Computed substitutions in a nanobody against a bacterial ribonuclease HI family protein

The target was a ribonuclease HI family protein from Bacteria; enzymes of this family cut the RNA strand of RNA–DNA hybrids. The site poses a mixed chemical problem, because greasy side chains lie among polar and charged ones, so a binder must bury carbon without stranding polar groups. The binder was a nanobody, a single antibody domain that makes contact through three loops (CDR1, CDR2 and CDR3) and part of its framework. Structures and binding effects alike were computed with a model, not measured. Residues are numbered sequentially along each chain.

Target sequence: MVLFCDGASRGNPGPGAYGYVLYHNEEIVFEEGQCLGTVTNNTAEYQGLIKGLASALKHGATAITVKSDSELMVRQLNGIYKVKAPHIQLLFQEAKTLLREFKSIEILHIRREQNKKADALCNQALDKF

Starting binder sequence: QVQLVESGGGLVQAGGSLRLSCTASGRISDDFIMAWFRQAPGKEREFLATVNWRSGSTYYMDSVKGRFTISRDKGKNTVYLQMDSLKPEDTAVYYCTALDLGPGNKMYWGQGTQVTVSS

Folding the sequences together gives this model.
Amino acid sequence: MVLFCDGASRGNPGPGAYGYVLYHNEEIVFEEGQCLGTVTNNTAEYQGLIKGLASALKHGATAITVKSDSELMVRQLNGIYKVKAPHIQLLFQEAKTLLREFKSIEILHIRREQNKKADALCNQALDKF
Amino acid sequence: QVQLVESGGGLVQAGGSLRLSCTASGRISDDFIMAWFRQAPGKEREFLATVNWRSGSTYYMDSVKGRFTISRDKGKNTVYLQMDSLKPEDTAVYYCTALDLGPGNKMYWGQGTQVTVSS
Repeated sequence: MVLFCDGASRGNPGPGAYGYVLYHNEEIVFEEGQCLGTVTNNTAEYQGLIKGLASALKHGATAITVKSDSELMVRQLNGIYKVKAPHIQLLFQEAKTLLREFKSIEILHIRREQNKKADALCNQALDKF
Repeated sequence: QVQLVESGGGLVQAGGSLRLSCTASGRISDDFIMAWFRQAPGKEREFLATVNWRSGSTYYMDSVKGRFTISRDKGKNTVYLQMDSLKPEDTAVYYCTALDLGPGNKMYWGQGTQVTVSS
């Protein structure tokens, strides 16, 4: 399956939301956007990943390709950047715990214009309340 | 509102064992991630291990994997850190933490408990 995930905040920190879209064979299996309250942008990005991975496992995925427009998160997950902030360390470790449940993993950085649907889910959640 | 209180620290000889406890006052929901950190004098705070409150799934840093075991008891609102094969470099203040994955993403810290491992 392919997971597009995103997080947004209006301020850093500020009102935030996550969004993700889960594809199988180019068809949407599930999608979700929800508010997170006041969070940093990096926190919102990790929550989109965590919720998306949990959804993929719930829908029977054994292989996952993750696509995110957060270069920071992707580099952290691929071991290029060290995670130092305690709250991000806990989010990072939860994401890693979910990832180890997959038999095959690929984590890719994509451009923001390639992540429009996940971004729209974030904004739709933020616009509601 | 969650308050975390650690206990079980003390002085122990190298090769020995200690069990730390962290009891929460207040409600721990299934959306919590519980963790242990430590900080030795003059060093940066170090993440050690997590347990997912809902699933019981655990993760360990390589520095403690195989020697430390994190666990939780939902009935007692308590997280444990069993520390075996202790080394002098394990000497630190140990902190219990909790991260609420729900709205707000609040993180809670205990006051810490001292562990001293003598050679």

On the target, L90 and L91 offer hydrophobic surface beside P86 and H87, while Q93, E94, T97 and R100 make the neighboring surface polar. Q47 and K51 lie on another helical stretch, and L36 belongs to a strand. In the starting model, the binder's A35, F37, F47, L99 and M107 packed around the target's L90. Binder N52 hydrogen-bonded to target E94, and the backbones of binder T58, L101 and G104 bonded to target R100, Q47 and L36, respectively.

The first candidate carried D30S/M107L. In the parent sequence, D30 in CDR1 had no steady contact with the target, whereas M107 in CDR3 packed on the target's P86, H87 and L90. Predicted binding was essentially unchanged, and the parent sequence was kept. L107 still packed on P86 and H87 but no longer on L90, and S30 remained without a steady contact. Leucine probably served because it is also large and hydrophobic, although the paired substitutions cannot be separated.

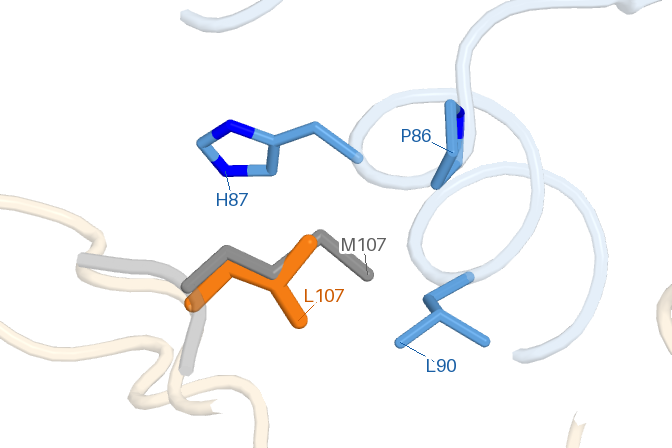
Close-up of M107L, with the old side chain in gray, the new one in orange and the target's P86, H87 and L90 in blue. Only one of the repeated predictions is pictured each time, with dashes for its possible hydrogen bonds; the text follows the consensus of the predictions, so the two can differ.

The next candidate tested L101I in CDR3, where the backbone of L101 hydrogen-bonded to the target's Q47. The prediction showed no clear difference, so the parent sequence stayed. The backbone of I101 bonded to both Q47 and K51 of the target, while the bond between binder G104 and target L36 disappeared. Isoleucine has the same hydrophobic character and nearly the same bulk as leucine, which may explain the small effect.

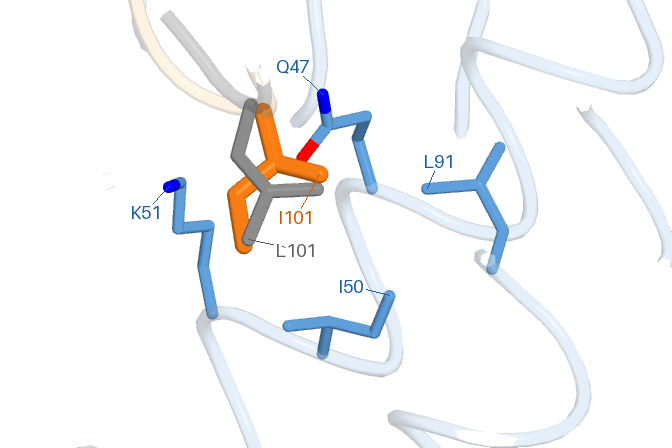
Close-up of L101I with the target's Q47, I50, K51 and L91.

N105Y was then tried, also in CDR3. N105 packed on the target's T43 and Q47 and hydrogen-bonded to Q47. This candidate came out behind in the prediction and was not carried forward. Y105 touched more of the target, packing on V39, T43, Q47 and L91, but the hydrogen bond to Q47 was gone. A plausible reading is that the added aromatic surface did not repay the lost polar contact.

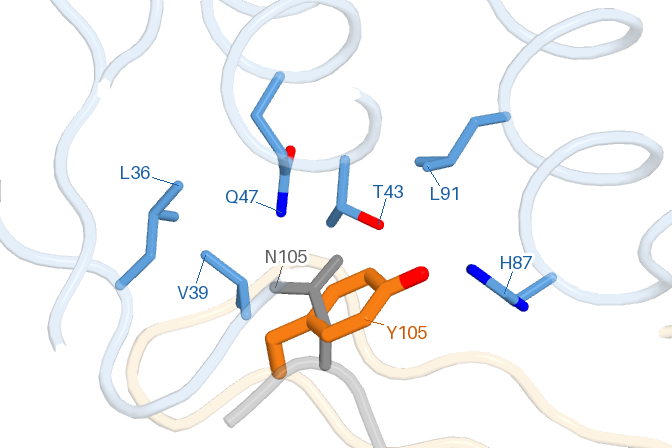
Close-up of N105Y with the target's L36, V39, T43, Q47, H87 and L91.

G104R replaced a residue with no side chain beyond hydrogen by a long, charged one. The backbone of G104 had been hydrogen-bonded to the backbone of the target's L36. Predicted affinity was about the same, and the parent sequence was retained. R104 lost that bond and made only slight contact with L36, while the backbone of binder L101 gained a bond to target K51. That gain may have offset the loss, but the contacts do not settle the matter.

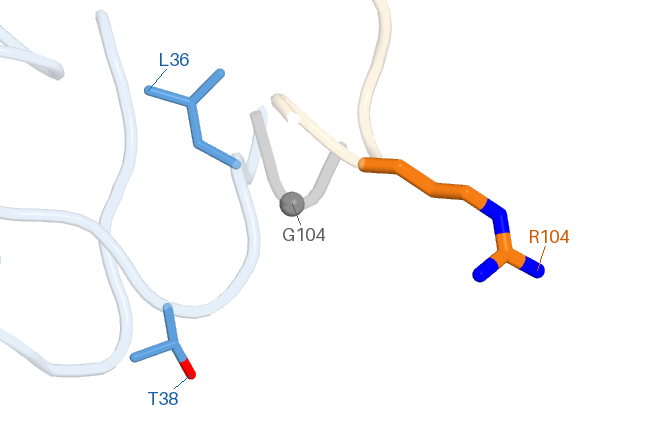
Close-up of G104R with the target's L36 and T38.

In CDR1, I33L altered a residue that packed on the target's E94. The substitution was predicted to neither help nor hurt appreciably, leaving the parent sequence in place. L33 kept its contact with E94 and also reached the target's L90. The two side chains are similar in size and greasiness, so a small effect is unsurprising.

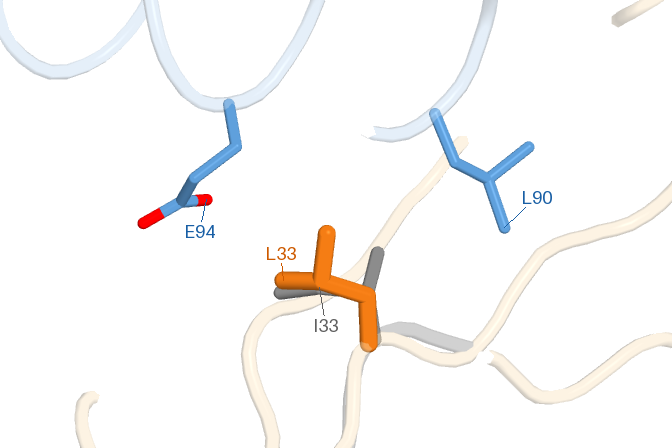
Close-up of I33L with the target's L90 and E94.

L101S returned to the CDR3 position whose backbone bonded to target Q47, this time with a small polar side chain. It was expected to hurt binding, and the parent sequence stood. The backbone bond to Q47 survived, so the listed contacts do not explain the decline. Loss of the hydrophobic bulk that isoleucine had preserved is one possible cause.

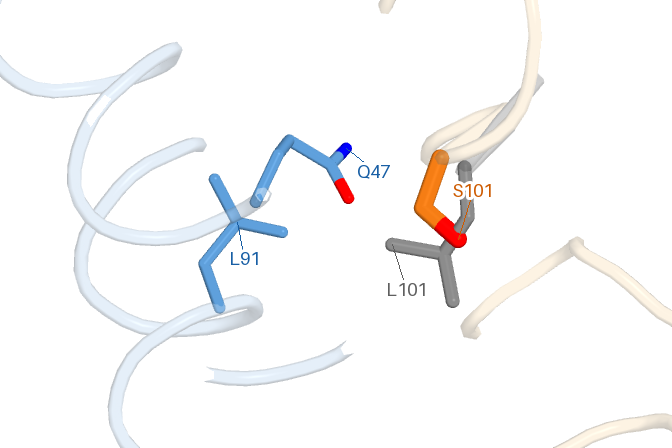
Close-up of L101S with the target's Q47 and L91.

N52K addressed the CDR2 residue that hydrogen-bonded to the target's E94. Predicted binding barely moved, and the parent sequence went forward unaltered. K52 packed on E94 and formed a salt bridge with it. Opposite charges make that pairing sensible, but it apparently replaced one adequate polar contact with another.

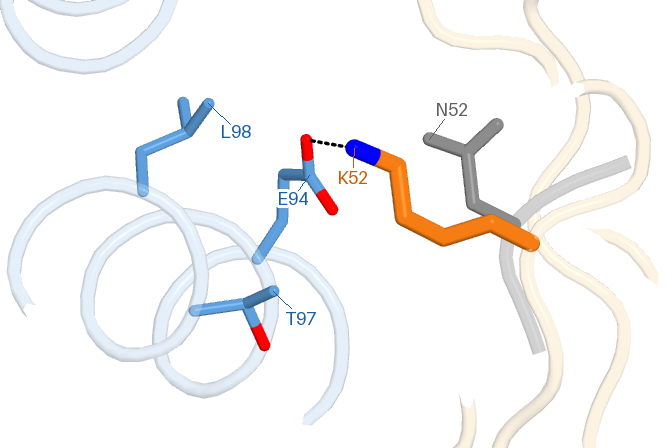
Close-up of N52K with the target's E94, T97 and L98.

The double candidate L101K/G104R changed two CDR3 positions whose backbones bonded to target Q47 and L36. Its predicted binding was weaker, and neither substitution was kept. K101 retained the backbone bond to Q47, packed on the target's L91 and formed a salt bridge with E94. R104 had no steady contact, and binder N105 no longer packed on target T43. G104R alone had made little difference, so the fault may lie with the lysine or with the combination; this candidate cannot tell them apart.

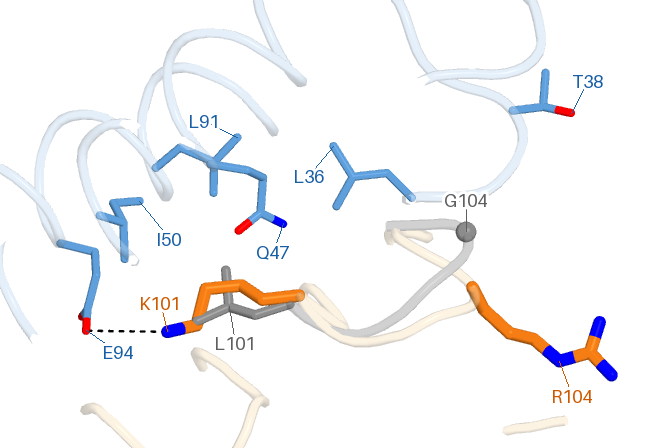
Close-up of L101K/G104R with the target's L36, T38, Q47, I50, L91 and E94.

P103L changed a CDR3 residue that only grazed the target's L36. The predicted outcome was a tie, and the parent sequence remained. L103 touched L36 just as lightly as proline had. Being hydrophobic was evidently not enough when the side chain gained no real contact.

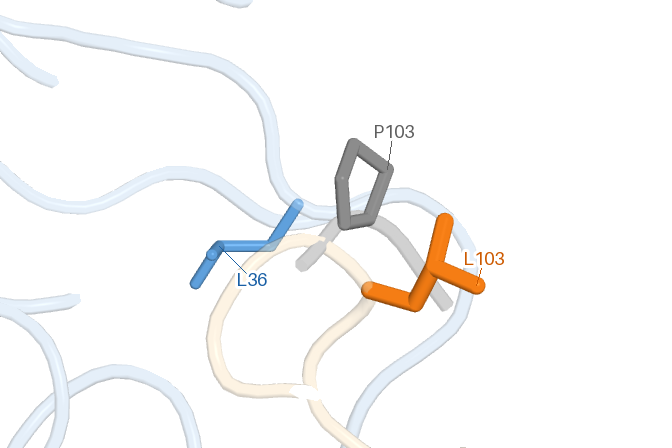
Close-up of P103L with the target's L36.

M107V shortened the CDR3 side chain that packed on the target's P86, H87 and L90. The substitution was predicted to diminish binding and was dropped. V107 packed only on H87, and the binder's A35 and F47 lost their contacts with target L90. Valine is probably too small to fill the space that methionine occupied.

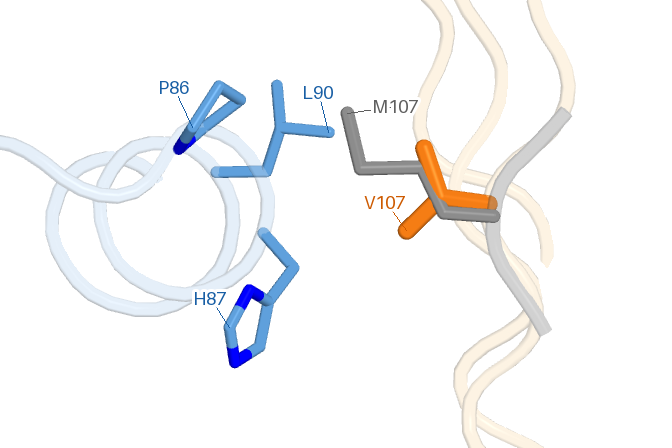
Close-up of M107V with the target's P86, H87 and L90.

T50Y enlarged a CDR2 residue that brushed against the target's L90 and Q93 without firm contact. The candidate came out ahead in the prediction, and T50Y entered the parent sequence. Y50 packed on the target's Q93 and E94 and hydrogen-bonded to E94 and T97. Tyrosine offers both aromatic surface and a hydroxyl group, a reasonable match for this polar stretch of helix.

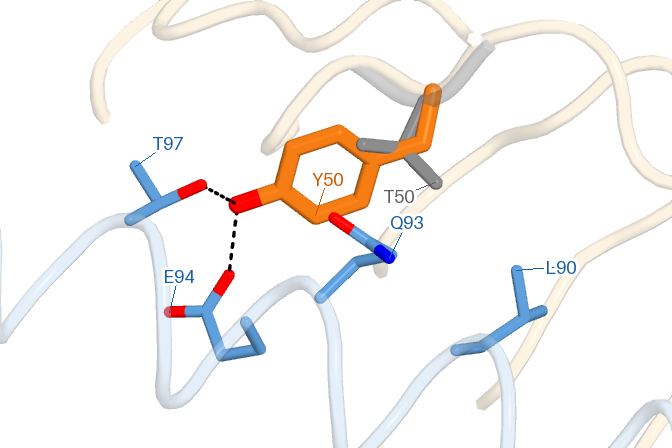
Close-up of T50Y with the target's L90, Q93, E94 and T97.

With Y50 in place, Y59S replaced another CDR2 residue, one whose aromatic ring packed on the target's Q93. Predicted affinity was higher, so Y59S joined T50Y in the parent sequence. S59 hydrogen-bonded to Q93, although Y50 lost its bond to target T97. A small polar side chain may suit Q93 better here than a bulky ring.

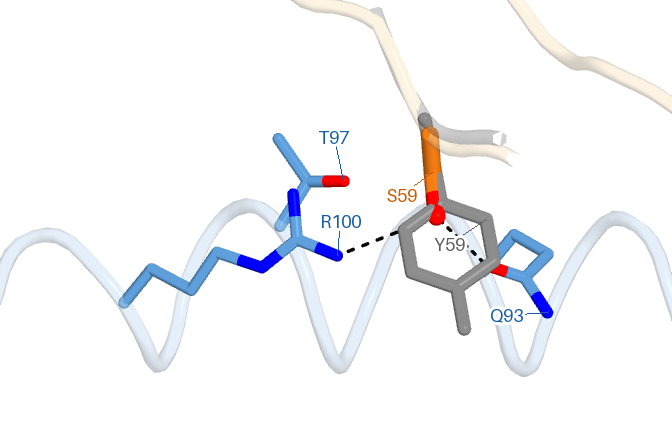
Close-up of Y59S with the target's Q93, T97 and R100.

L101S was tested again in this new parent sequence, where L101 packed on the target's E94 as well as bonding to Q47 through its backbone. The model again predicted weaker binding, and L101 was retained. S101 kept the backbone bond but lost the packing on E94. The shorter side chain offers less carbon to bury, consistent with the earlier result for serine.

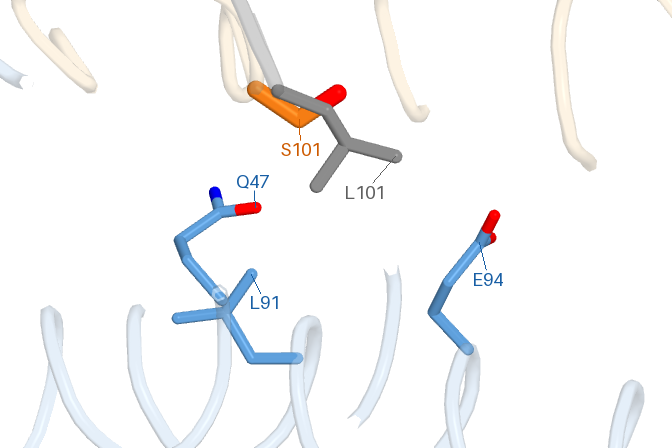
Close-up of L101S in the updated parent sequence with the target's Q47, L91 and E94.

L101K was next examined without G104R, starting from the same L101 contacts with target Q47 and E94. Predicted binding held level, and the parent sequence was left as it was. K101 kept both contacts, added packing on the target's L91 and formed a salt bridge with E94. Lysine's long carbon chain may stand in for leucine, while its charge suits E94 without yielding a visible net gain.

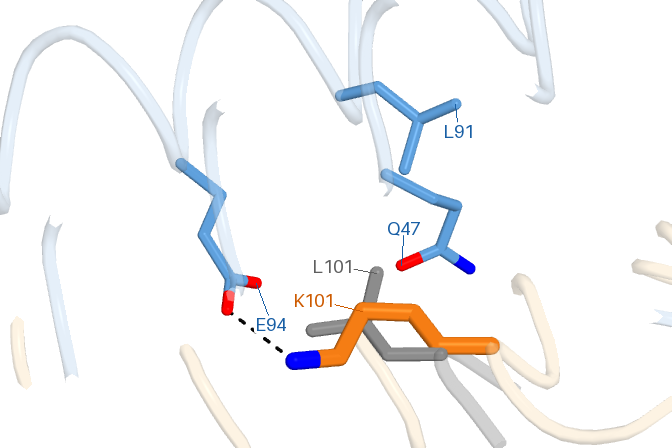
Close-up of L101K with the target's Q47, L91 and E94.

The candidate Y50T/P103F combined a return to threonine in CDR2 with an aromatic residue in CDR3. Y50 packed on the target's Q93, E94 and T97 and hydrogen-bonded to E94; P103 merely skimmed L36. Together the substitutions were predicted to boost binding, and both were adopted. T50 kept packing only on Q93, whereas F103 packed on the target's C35, L36, G37 and F129. The large aromatic side chain plausibly supplied hydrophobic contact that proline and leucine had not, but the gain belongs to the pair, since neither substitution was tested alone in this parent sequence.

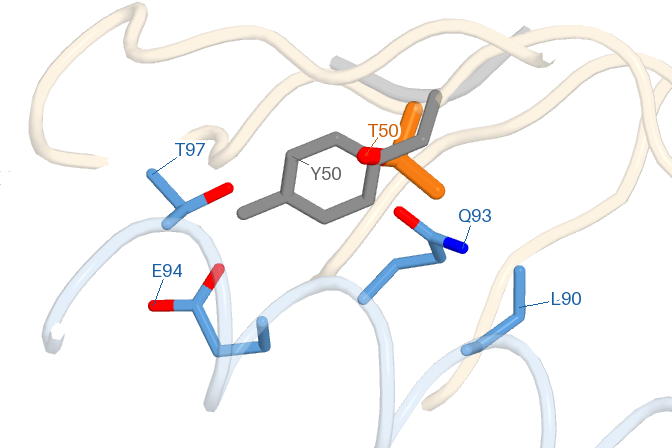
Close-up of Y50T with the target's L90, Q93, E94 and T97.

This last candidate was the best overall, with predicted binding far stronger than that of the starting sequence. Because position 50 had returned to threonine, it differed from the start only by Y59S/P103F.

Final binder sequence: QVQLVESGGGLVQAGGSLRLSCTASGRISDDFIMAWFRQAPGKEREFLATVNWRSGSTSYMDSVKGRFTISRDKGKNTVYLQMDSLKPEDTAVYYCTALDLGFGNKMYWGQGTQVTVSS

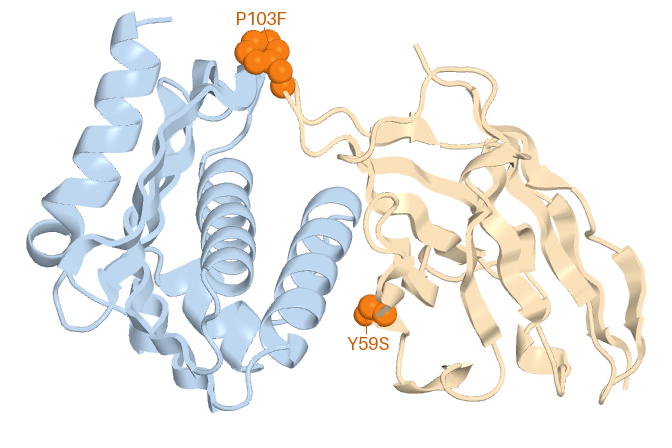
The whole final complex, with the target in pale blue, the binder in pale orange and the side chains that differ from the start, S59 and F103, as orange spheres.

Taken together, the predictions favor a binder that covers the target's L90 region with hydrophobic side chains and meets the surrounding polar residues with small or well-matched groups. Binder A35, F37, F47, L99 and M107 carry the greasy core. Position 107 needs length as well as hydrophobicity: methionine served, leucine appeared tolerable when paired with D30S, and valine was too short. Position 33 accepted either isoleucine or leucine.

Position 101 favors a side chain with substantial carbon. Leucine, isoleucine and, in the later parent sequence, lysine performed alike, whereas serine was predicted worse both times. Lysine should not be combined casually with G104R, since that pair fared poorly in the starting sequence. Asparagine is preferred to tyrosine at position 105, and at position 52 either asparagine or lysine can engage the target's E94.

Near the target's Q93, serine at position 59 was favored over tyrosine, though this was tested only with Y50 present. Tyrosine at position 50 helped in the starting sequence, yet threonine sits there in the best design, so its value seems to depend on its surroundings. At position 103, phenylalanine is the promising choice for reaching the target's L36 and F129, with the reservation that it arrived together with Y50T. The main things to avoid are shortening side chains that fill hydrophobic space and adding bulk where it costs a polar contact.